Scientist: The target is a Streptococcus dehydrogenase: MRRLLSTMIKCNQDLPKNSLVVDMTLEKAAQLYENQVLTDTQHFRKIRLSESGLTLEVRFLKKQPVQWLSESTNSNQLEEKANKFLANDDQTINISQAAFAQFLEDTGDQNPIHREAPYVLPGAFLLEQVSDRLAIDYRRLHLRFYAPAVLDRTIQLMVKGRAIGLFQAGKLVAKGDYDHDGYLYCCRP
The starting minibinder is: MTLKEKLEDVARKFPVDGLQKSIMKELMERYDAAEKESPEAVREVEKDYKIFPGIFMPADYAYQ

The two are predicted to dock like this:
């Protein structure tokens, strides 16, 4: 996984400063693809790449987020609260500084936002943390990102059926879902 | 309700800036092109639209 995430980071350093990773999908035992830019419009980029039996799709938003975030702050707080996630299972993720530093070293991510307080966590790191904590061997894992998470706070991983929520200090960080293998092939009509 | 109608409804309900209007314009143009191509192309535009409403939520980075 980390080599795949390293390639994703290195191949997209041409994006505007403060571009956002907004969506990630990881699939195991998937068809293998060469590194591709699938869409590249004025405001969006979608990429797909494969390594070692894993395929990753990533969606980026190319905007200047500082001005945008400041103008939308109040209305978005109300939507965040309305999206509160009810979970059947609940886990606390405590991220060690050493584990985070190792991730940055292994992927080659040099972004200062990850290396200066409050140490914003990369979406790719969060995807890996969720992957490591799912009780079921999944075939496909999807996360959509809504807000940044920082190193110094615990993260709540909430799972309801196949739905996933990540929260930090009451804020919605990410939503997603997973699928598992085997069942789909056994139940063909 | 079509994606175009949803985008127009969002634009009426929220004060949106020039960048947000530009993003909405792109999504509407891509929707019109996608309708002529395939249902799969429409679904791709809808995935980017679904990200767009989520990004209007405030991301407060001043967080210690």
């Amino acid at each position: 996984m980390r080599r795949l995430l390293s390639t994703m980071i290195k191949c997209n350093q041409d994006l505007p400063k403060n571009s956002l990773v907004v969506d990630m999908t990881l699939e195991k035992a998937a068809q293998l693809y060469e590194n591709q830019v699938l869409t590249d419009t004025q405001h969006f980029r979608k990429i797909r790449l494969s390594e070692s039996g894993l395929t990753l799709e990533v969606r980026f938003l190319k905007k200047q987020p500082v001005q945008w975030l400041s103008e939308s702050t109040n209305s978005n707080q109300l939507e965040e609260k309305a999206n509160k996630f009810l979970a059947n299972d609940d886990q606390t993720i405590n991220i060690s500084q050493a584990a985070f530093a190792q991730f940055l070293e292994d992927t080659g991510d040099q972004n200062p936002i990850h290396r200066e307080a409050p140490y914003v966590l990369p979406g790719a790191f969060l995807l890996e943390q969720v992957s490591d904590r799912l009780a079921i061997d999944y075939r496909r894992l999807h996360l959509r990102f809504y807000a940044p998470a920082v190193l110094d706070r615990t993260i709540q991983l909430m799972v309801k059926g196949r739905a996933i929520g990540l929260f930090q200090a009451g804020k919605l960080v990410a939503k997603g879902d997973y699928d598992h293998d085997g069942y789909l092939y056994c139940c063909r009509p | 309700m079509t994606l175009k109608e949803k985008l127009e409804d969002v634009a009426r309900k929220f004060p949106v800036d020039g960048l947000q209007k530009s993003i909405m314009k792109e999504l509407m143009e891509r929707y019109d092109a996608a309708e002529k191509e395939s249902p799969e192309a429409v679904r791709e535009v809808e995935k980017d639209y679904k990200i767009f409403p989520g990004i209007f939520m405030p991301a407060d980075y001043a967080y210690q």

Colleague: Both the structures and the shifts in binding are computed, not measured.

Scientist: Take binder changes Glu26 to Ser, Glu44 to Arg and Met57 to Pro. On the target, Glu26 hydrogen-bonds to Thr41 and the His43 backbone, Glu44 pairs with Lys46 and Arg59, and Met57 grazes Tyr146. Is this mutant predicted to bind less effectively?

Colleague: Yes, far less, with no reliable placement. Serine probably cannot reach Glu26's partners, and arginine would face positive charges.

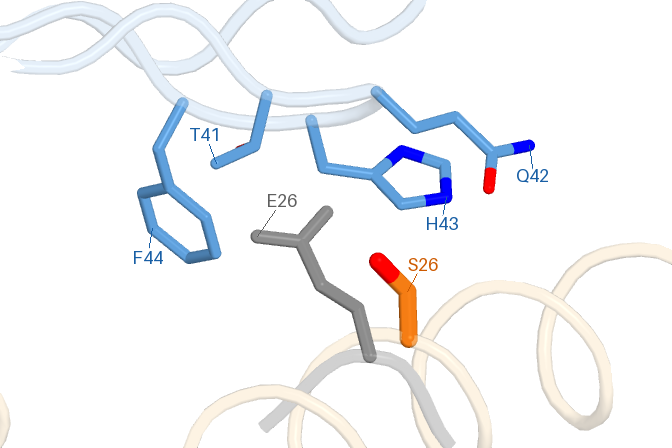
Glu26 to Ser on the earlier pose near target Thr41, His43 and Phe44, with the old side chain gray, the new orange and the target blue. Throughout, dashed lines are the polar contacts of just the one model drawn; a bond that most other predictions lack is treated as absent in the text.

Scientist: Next, Ile51 to Leu and Asp60 to Met. Ile51 rests against target Val22 and Arg59; Asp60 has no regular partner. Claim: predicted binding improves. Agree?

Colleague: Disagree; it's about equal. Leucine keeps both contacts and adds target Asp23 and Arg144, so a similar hydrophobic side chain seems tolerated.

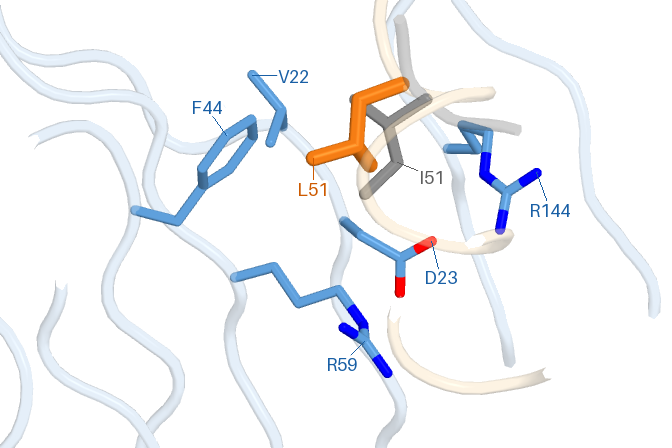
Ile51 to Leu near target Val22, Asp23, Arg59 and Arg144.

Scientist: Asp17 is off the interface, and Phe56 brushes target Trp68 and Ser72. With Asp17 to Ser and Phe56 to Trp, should binding be worse?

Colleague: No, it's predicted to be about the same. The binder shifts and tryptophan meets target Pro65, without evident benefit.

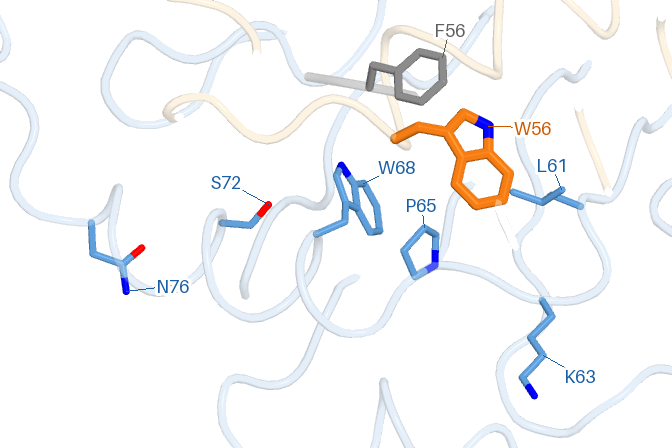
Phe56 to Trp near target Pro65, Trp68 and Ser72.

Scientist: Now Gln20 to Val, Gly54 to Ala and Ile55 to Trp. On the target, Gln20 touches Trp68, Gly54 skims Tyr146, and Ile55 contacts Val22 and Trp68. Better, worse or tie?

Colleague: A predicted tie. Ala54 meets target Tyr146 and Trp55 spreads across Phe145 to Ala147, but both Trp68 contacts go, perhaps cancelling the gains. The starting sequence remains the working design.

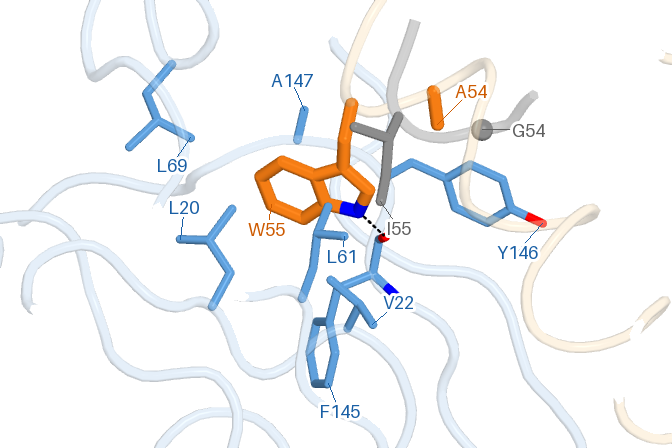
Ile55 to Trp and Gly54 to Ala near target Val22, Phe145 and Tyr146.

Scientist: Consider Val16 to Leu, Lys47 to Glu and Tyr63 to Phe. Only Lys47 has a steady contact, with the similarly charged target Arg59. Binding up, down or flat?

Colleague: Up, in the prediction, so this becomes the working design. Glu47 forms a salt bridge with target Arg144, and Phe63 settles against Tyr146 and Leu172. Replacing repulsion with attraction plausibly helps, though no change is isolated.

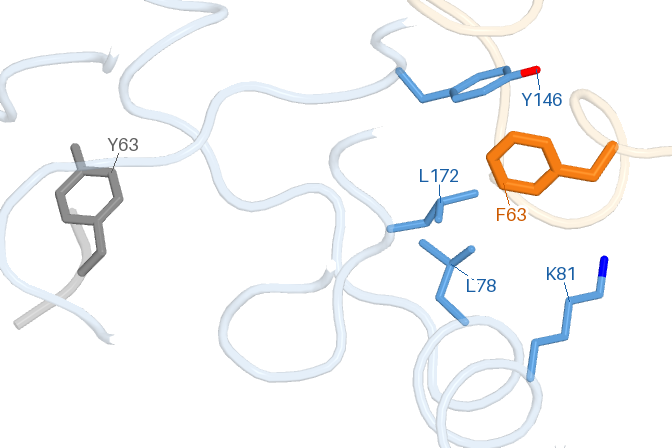
Tyr63 to Phe near target Tyr146 and Leu172, with the old binder on the new pose.

Scientist: Glu26 still bonds to target Thr41 and His43, while Asp60 grazes Gln77. Do Glu26 to Val and Asp60 to Ala weaken binding?

Colleague: Yes, greatly, in the model, and the pose becomes uncertain. Valine's side chain cannot hydrogen-bond, a likely cause.

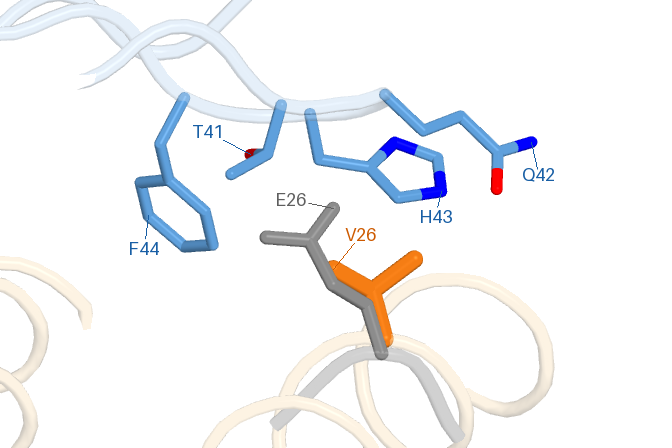
Glu26 to Val on the earlier pose, near target Thr41 and His43.

Scientist: Ile23 lies against target His43 and Phe44, and Gly54 skims Tyr146. Claim: Ile23 to Tyr with Gly54 to Val binds better.

Colleague: Disagree; it's predicted to be far worse. Tyr23 trades target Phe44 for Leu61, and Val54 meets Trp68, which binder Ile55 loses. The added bulk may push the binder out of position.

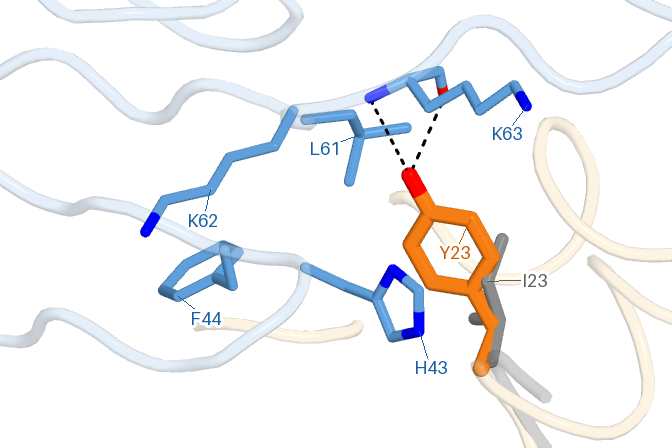
Ile23 to Tyr near target His43, Phe44 and Leu61.

Scientist: Glu47 pairs with target Arg144, and Ile51 now covers Val22, Phe44, Arg59 and Leu61. Should we expect worse binding from Glu47 to Asp with Ile51 to Arg?

Colleague: Yes, far worse is predicted. The shorter Asp47 pairs with target Arg59 instead. Arg51 bridges to target Asp23, but sits near positive Arg59 and gives up the hydrophobic partners, probably a poor exchange.

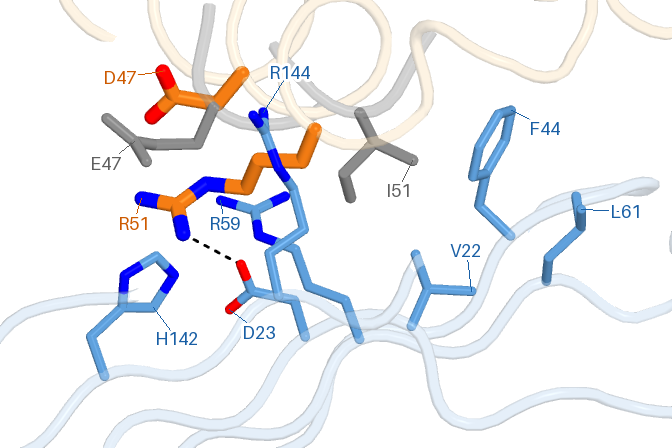
Ile51 to Arg and Glu47 to Asp near target Asp23, Arg59 and Arg144.

Scientist: Tag Ile23 to Ala, Asp48 to Glu and Asp60 to Tyr: better, worse or tie? Ile23 and Asp48 both touch target Phe44, Asp48 pairs with Arg59, and Asp60 brushes Gln77.

Colleague: Much worse, by prediction, with no dependable pose. Alanine may leave a gap, and the longer glutamate may fit poorly despite keeping the charge.

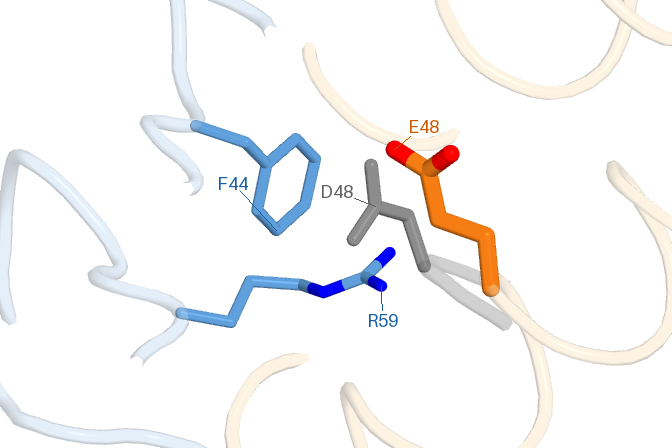
Asp48 to Glu near target Phe44 and Arg59.

Scientist: Next come Glu26 to Leu, Ile51 to Trp and Asp60 to Gln, affecting the bonds to target Thr41 and His43, the packing around Val22 and the light Gln77 contact. Up, down or flat?

Colleague: Predicted sharply down, and the model cannot place it with confidence. Lost hydrogen bonds or crowding by tryptophan could each explain that.

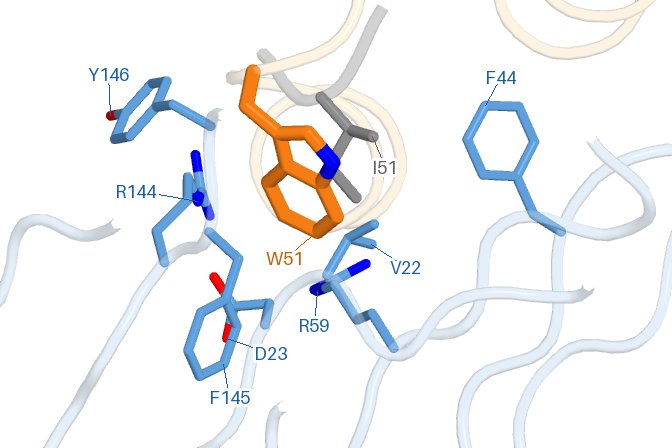
Ile51 to Trp on the earlier pose, near target Val22, Phe44 and Arg59.

Scientist: Lys50 leans on target Arg144, Ile51 on the Val22 patch, and Phe63 on Tyr146 and Leu172. Do Lys50 to Ala, Ile51 to Val and Phe63 to Ile make it less effective?

Colleague: Yes, predicted binding falls. Ala50 hardly reaches target Arg144, Val51 keeps only Val22, and Ile63 moves to Gln77 and Lys81. Reduced packing probably outweighs removing lysine's unfavorable charge.

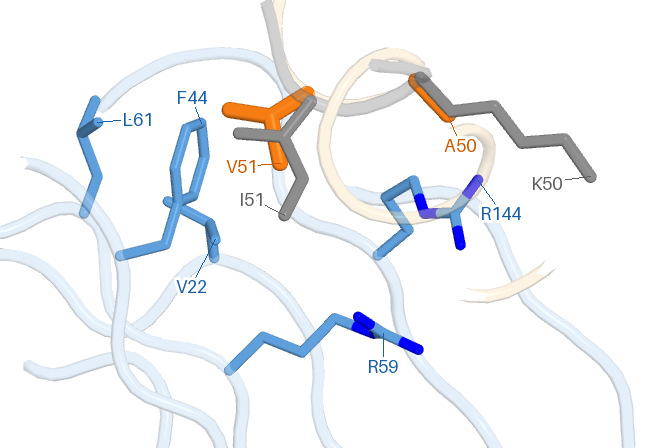
Ile51 to Val and Lys50 to Ala near target Val22 and Arg144.

Scientist: Claim: Glu26 to Ala, Lys50 to Arg and Phe63 to Tyr improve binding. The old residues contact target Thr41, Arg144 and Tyr146, respectively.

Colleague: Disagree; the prediction is far worse, without a trustworthy pose. Losing Glu26's hydrogen bonds is again a suspect.

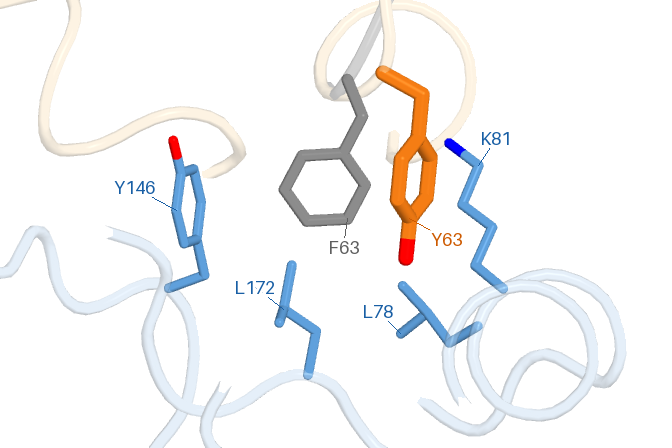
Phe63 to Tyr on the earlier pose, near target Tyr146 and Leu172.

Scientist: What about Pro53 to Leu with Phe63 to Tyr? Pro53 has no lasting target contact; Phe63 touches Tyr146 and Leu172. Should this bind worse?

Colleague: No, it's predicted to bind better and becomes the working design. Tyr63 keeps target Tyr146, so it probably wasn't the previous mutant's problem, and Glu26 gains a bond to the Gln42 backbone. Leu53 has no partner, but replacing proline may steady the binder's third helix.

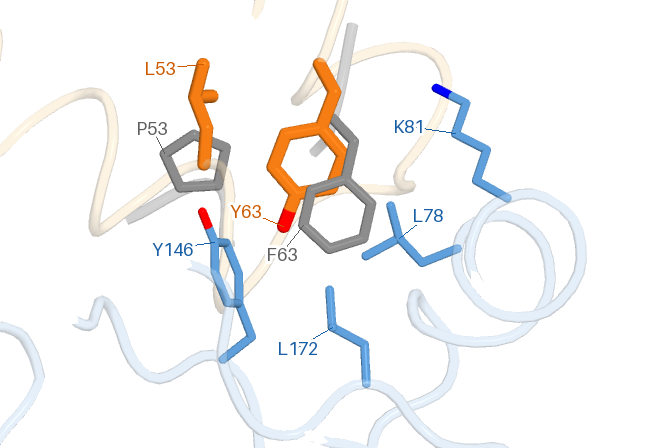
Phe63 to Tyr, alongside Pro53 to Leu, near target Tyr146 and Leu172.

Scientist: Now Arg30 to Tyr, Ala59 to Arg and Tyr63 to Ile. Arg30 touches target Thr41, Ala59 nothing consistently, and Tyr63 target Tyr146. Better, worse or tie?

Colleague: Far worse, as modelled. Tyr30 retains its contact and the binder's new Arg59 meets target Leu78. However, Ile63 leaves target Tyr146, and binder Glu26 and Leu27 lose target Phe44. Both losses may matter.

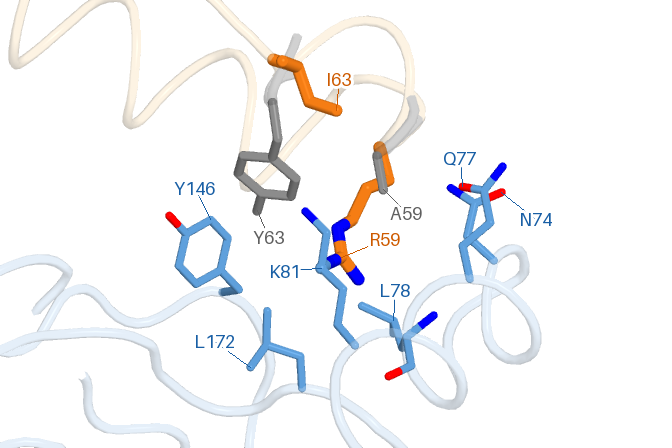
Ala59 to Arg and Tyr63 to Ile near target Leu78, Lys81 and Tyr146.

Scientist: Take Ala33 to Arg, Glu47 to Lys and Met57 to Leu. Only Glu47 engages the target, at Arg59 and Arg144. Up, down or flat?

Colleague: Down, computationally. Lys47 loses the salt bridge and faces target Arg59, while the other two stay off the interface. That supports a preference for negative charge here.

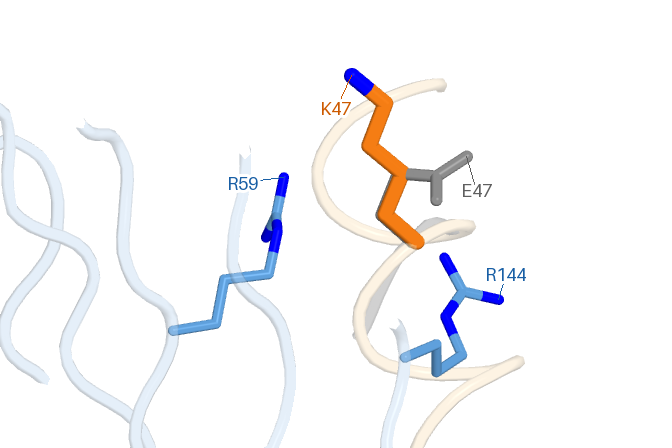
Glu47 to Lys near target Arg59 and Arg144.

Scientist: Leu3, Met28 and Met57 all lack steady target contacts. Do Leu3 to Phe, Met28 to Gln and Met57 to Phe weaken binding?

Colleague: No, predicted binding improves, and all three enter the working design. None gains a regular partner, so the contacts don't explain it.

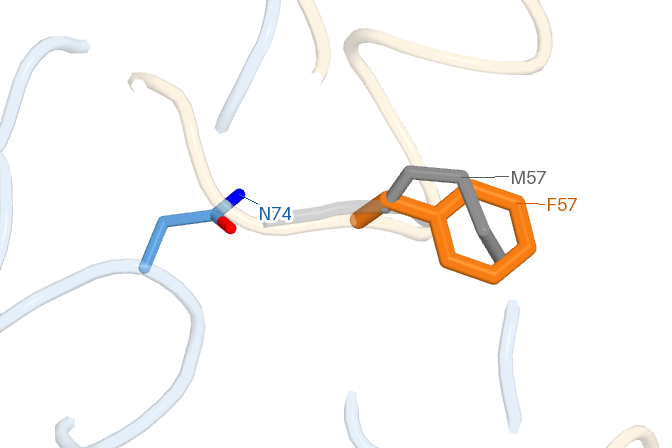
Met57 to Phe near target Asn74.

Scientist: Ile23 touches target His43 and Phe44, Ile51 touches Val22, Arg59 and Arg144, and Asp60 is free. Claim: Ile23 to Gln, Ile51 to Gln and Asp60 to Ser bind better.

Colleague: Disagree; the mutant is predicted to be much worse, with its placement unresolved. Polar amides probably suit these hydrophobic contacts poorly.

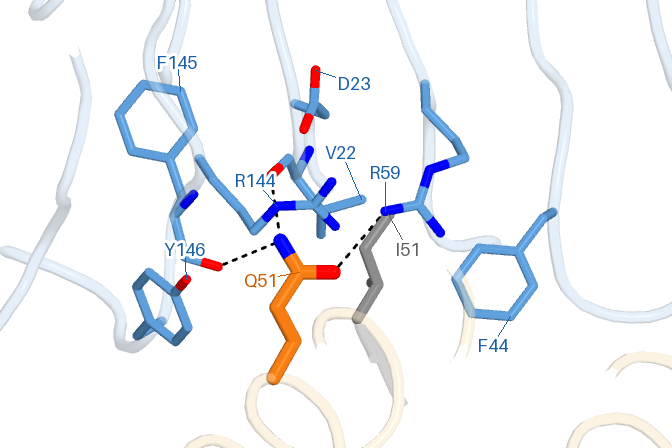
Ile51 to Gln near target Val22, Phe44 and Arg59.

Scientist: Should Glu26 to Leu, Phe56 to Tyr and Asp60 to Asn bind worse? Glu26 bonds to target Thr41, Gln42 and His43, Phe56 rests on Leu61 and Pro65, and Asp60 remains free.

Colleague: Yes, far worse in the model, and in a different pose. Leu26 keeps only target His43, while Tyr56 relocates to Arg144 and Tyr146. Without its polar anchor, the binder may lose its orientation.

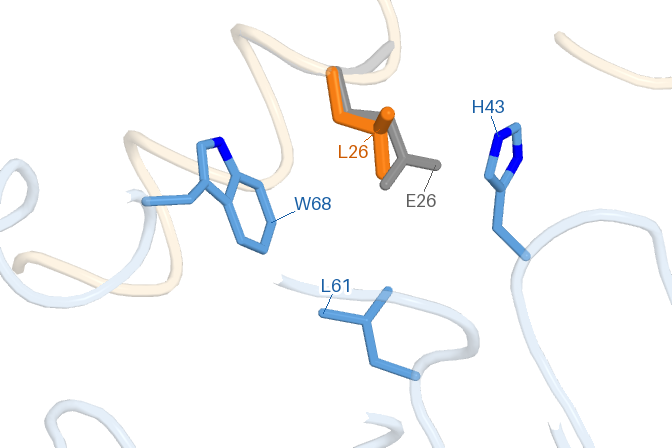
Glu26 to Leu near target His43, Leu61 and Trp68, with the old binder on the new pose.

Scientist: Which design comes out best?

Colleague: The working design that gained Phe3, Gln28 and Phe57: MTFKEKLEDVARKFPLDGLQKSIMKELQERYDAAEKESPEAVREVEEDYKIFLGIFFPADYAYQ

It also carries Leu16, Glu47 and Leu53, with Tyr63 restored. Its modelled interface is confident, and its predicted binding is far better than at the start.

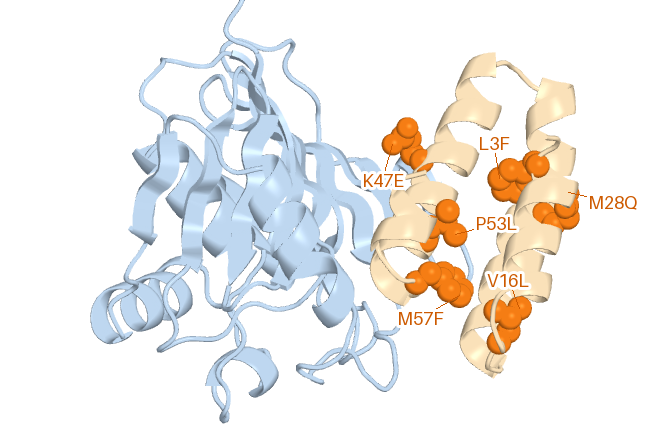
The final complex, with the target pale blue, the binder pale orange and changed side chains as orange spheres.

Scientist: So what does this target want?

Colleague: The predictions favor glutamate at binder position 26, hydrogen-bonding to the target loop from Thr41 to His43. Every mutant replacing it fares far worse, though always with other changes. They also favor acidic residues at binder positions 44, 47 and 48, facing target Lys46, Arg59 and Arg144.

Medium hydrophobic side chains suit the packing: binder Ile23 and Leu27 against target Phe44, and Ile51 and Ile55 against Val22, with leucine tolerated at 51. Aromatic rings suit binder position 56, near target Pro65, and 63, against Tyr146.

The predictions argue against positive charge at binder positions 44, 47 and 51, against shrinking, greatly enlarging or making polar the side chains at 23 and 51, and against isoleucine at 63.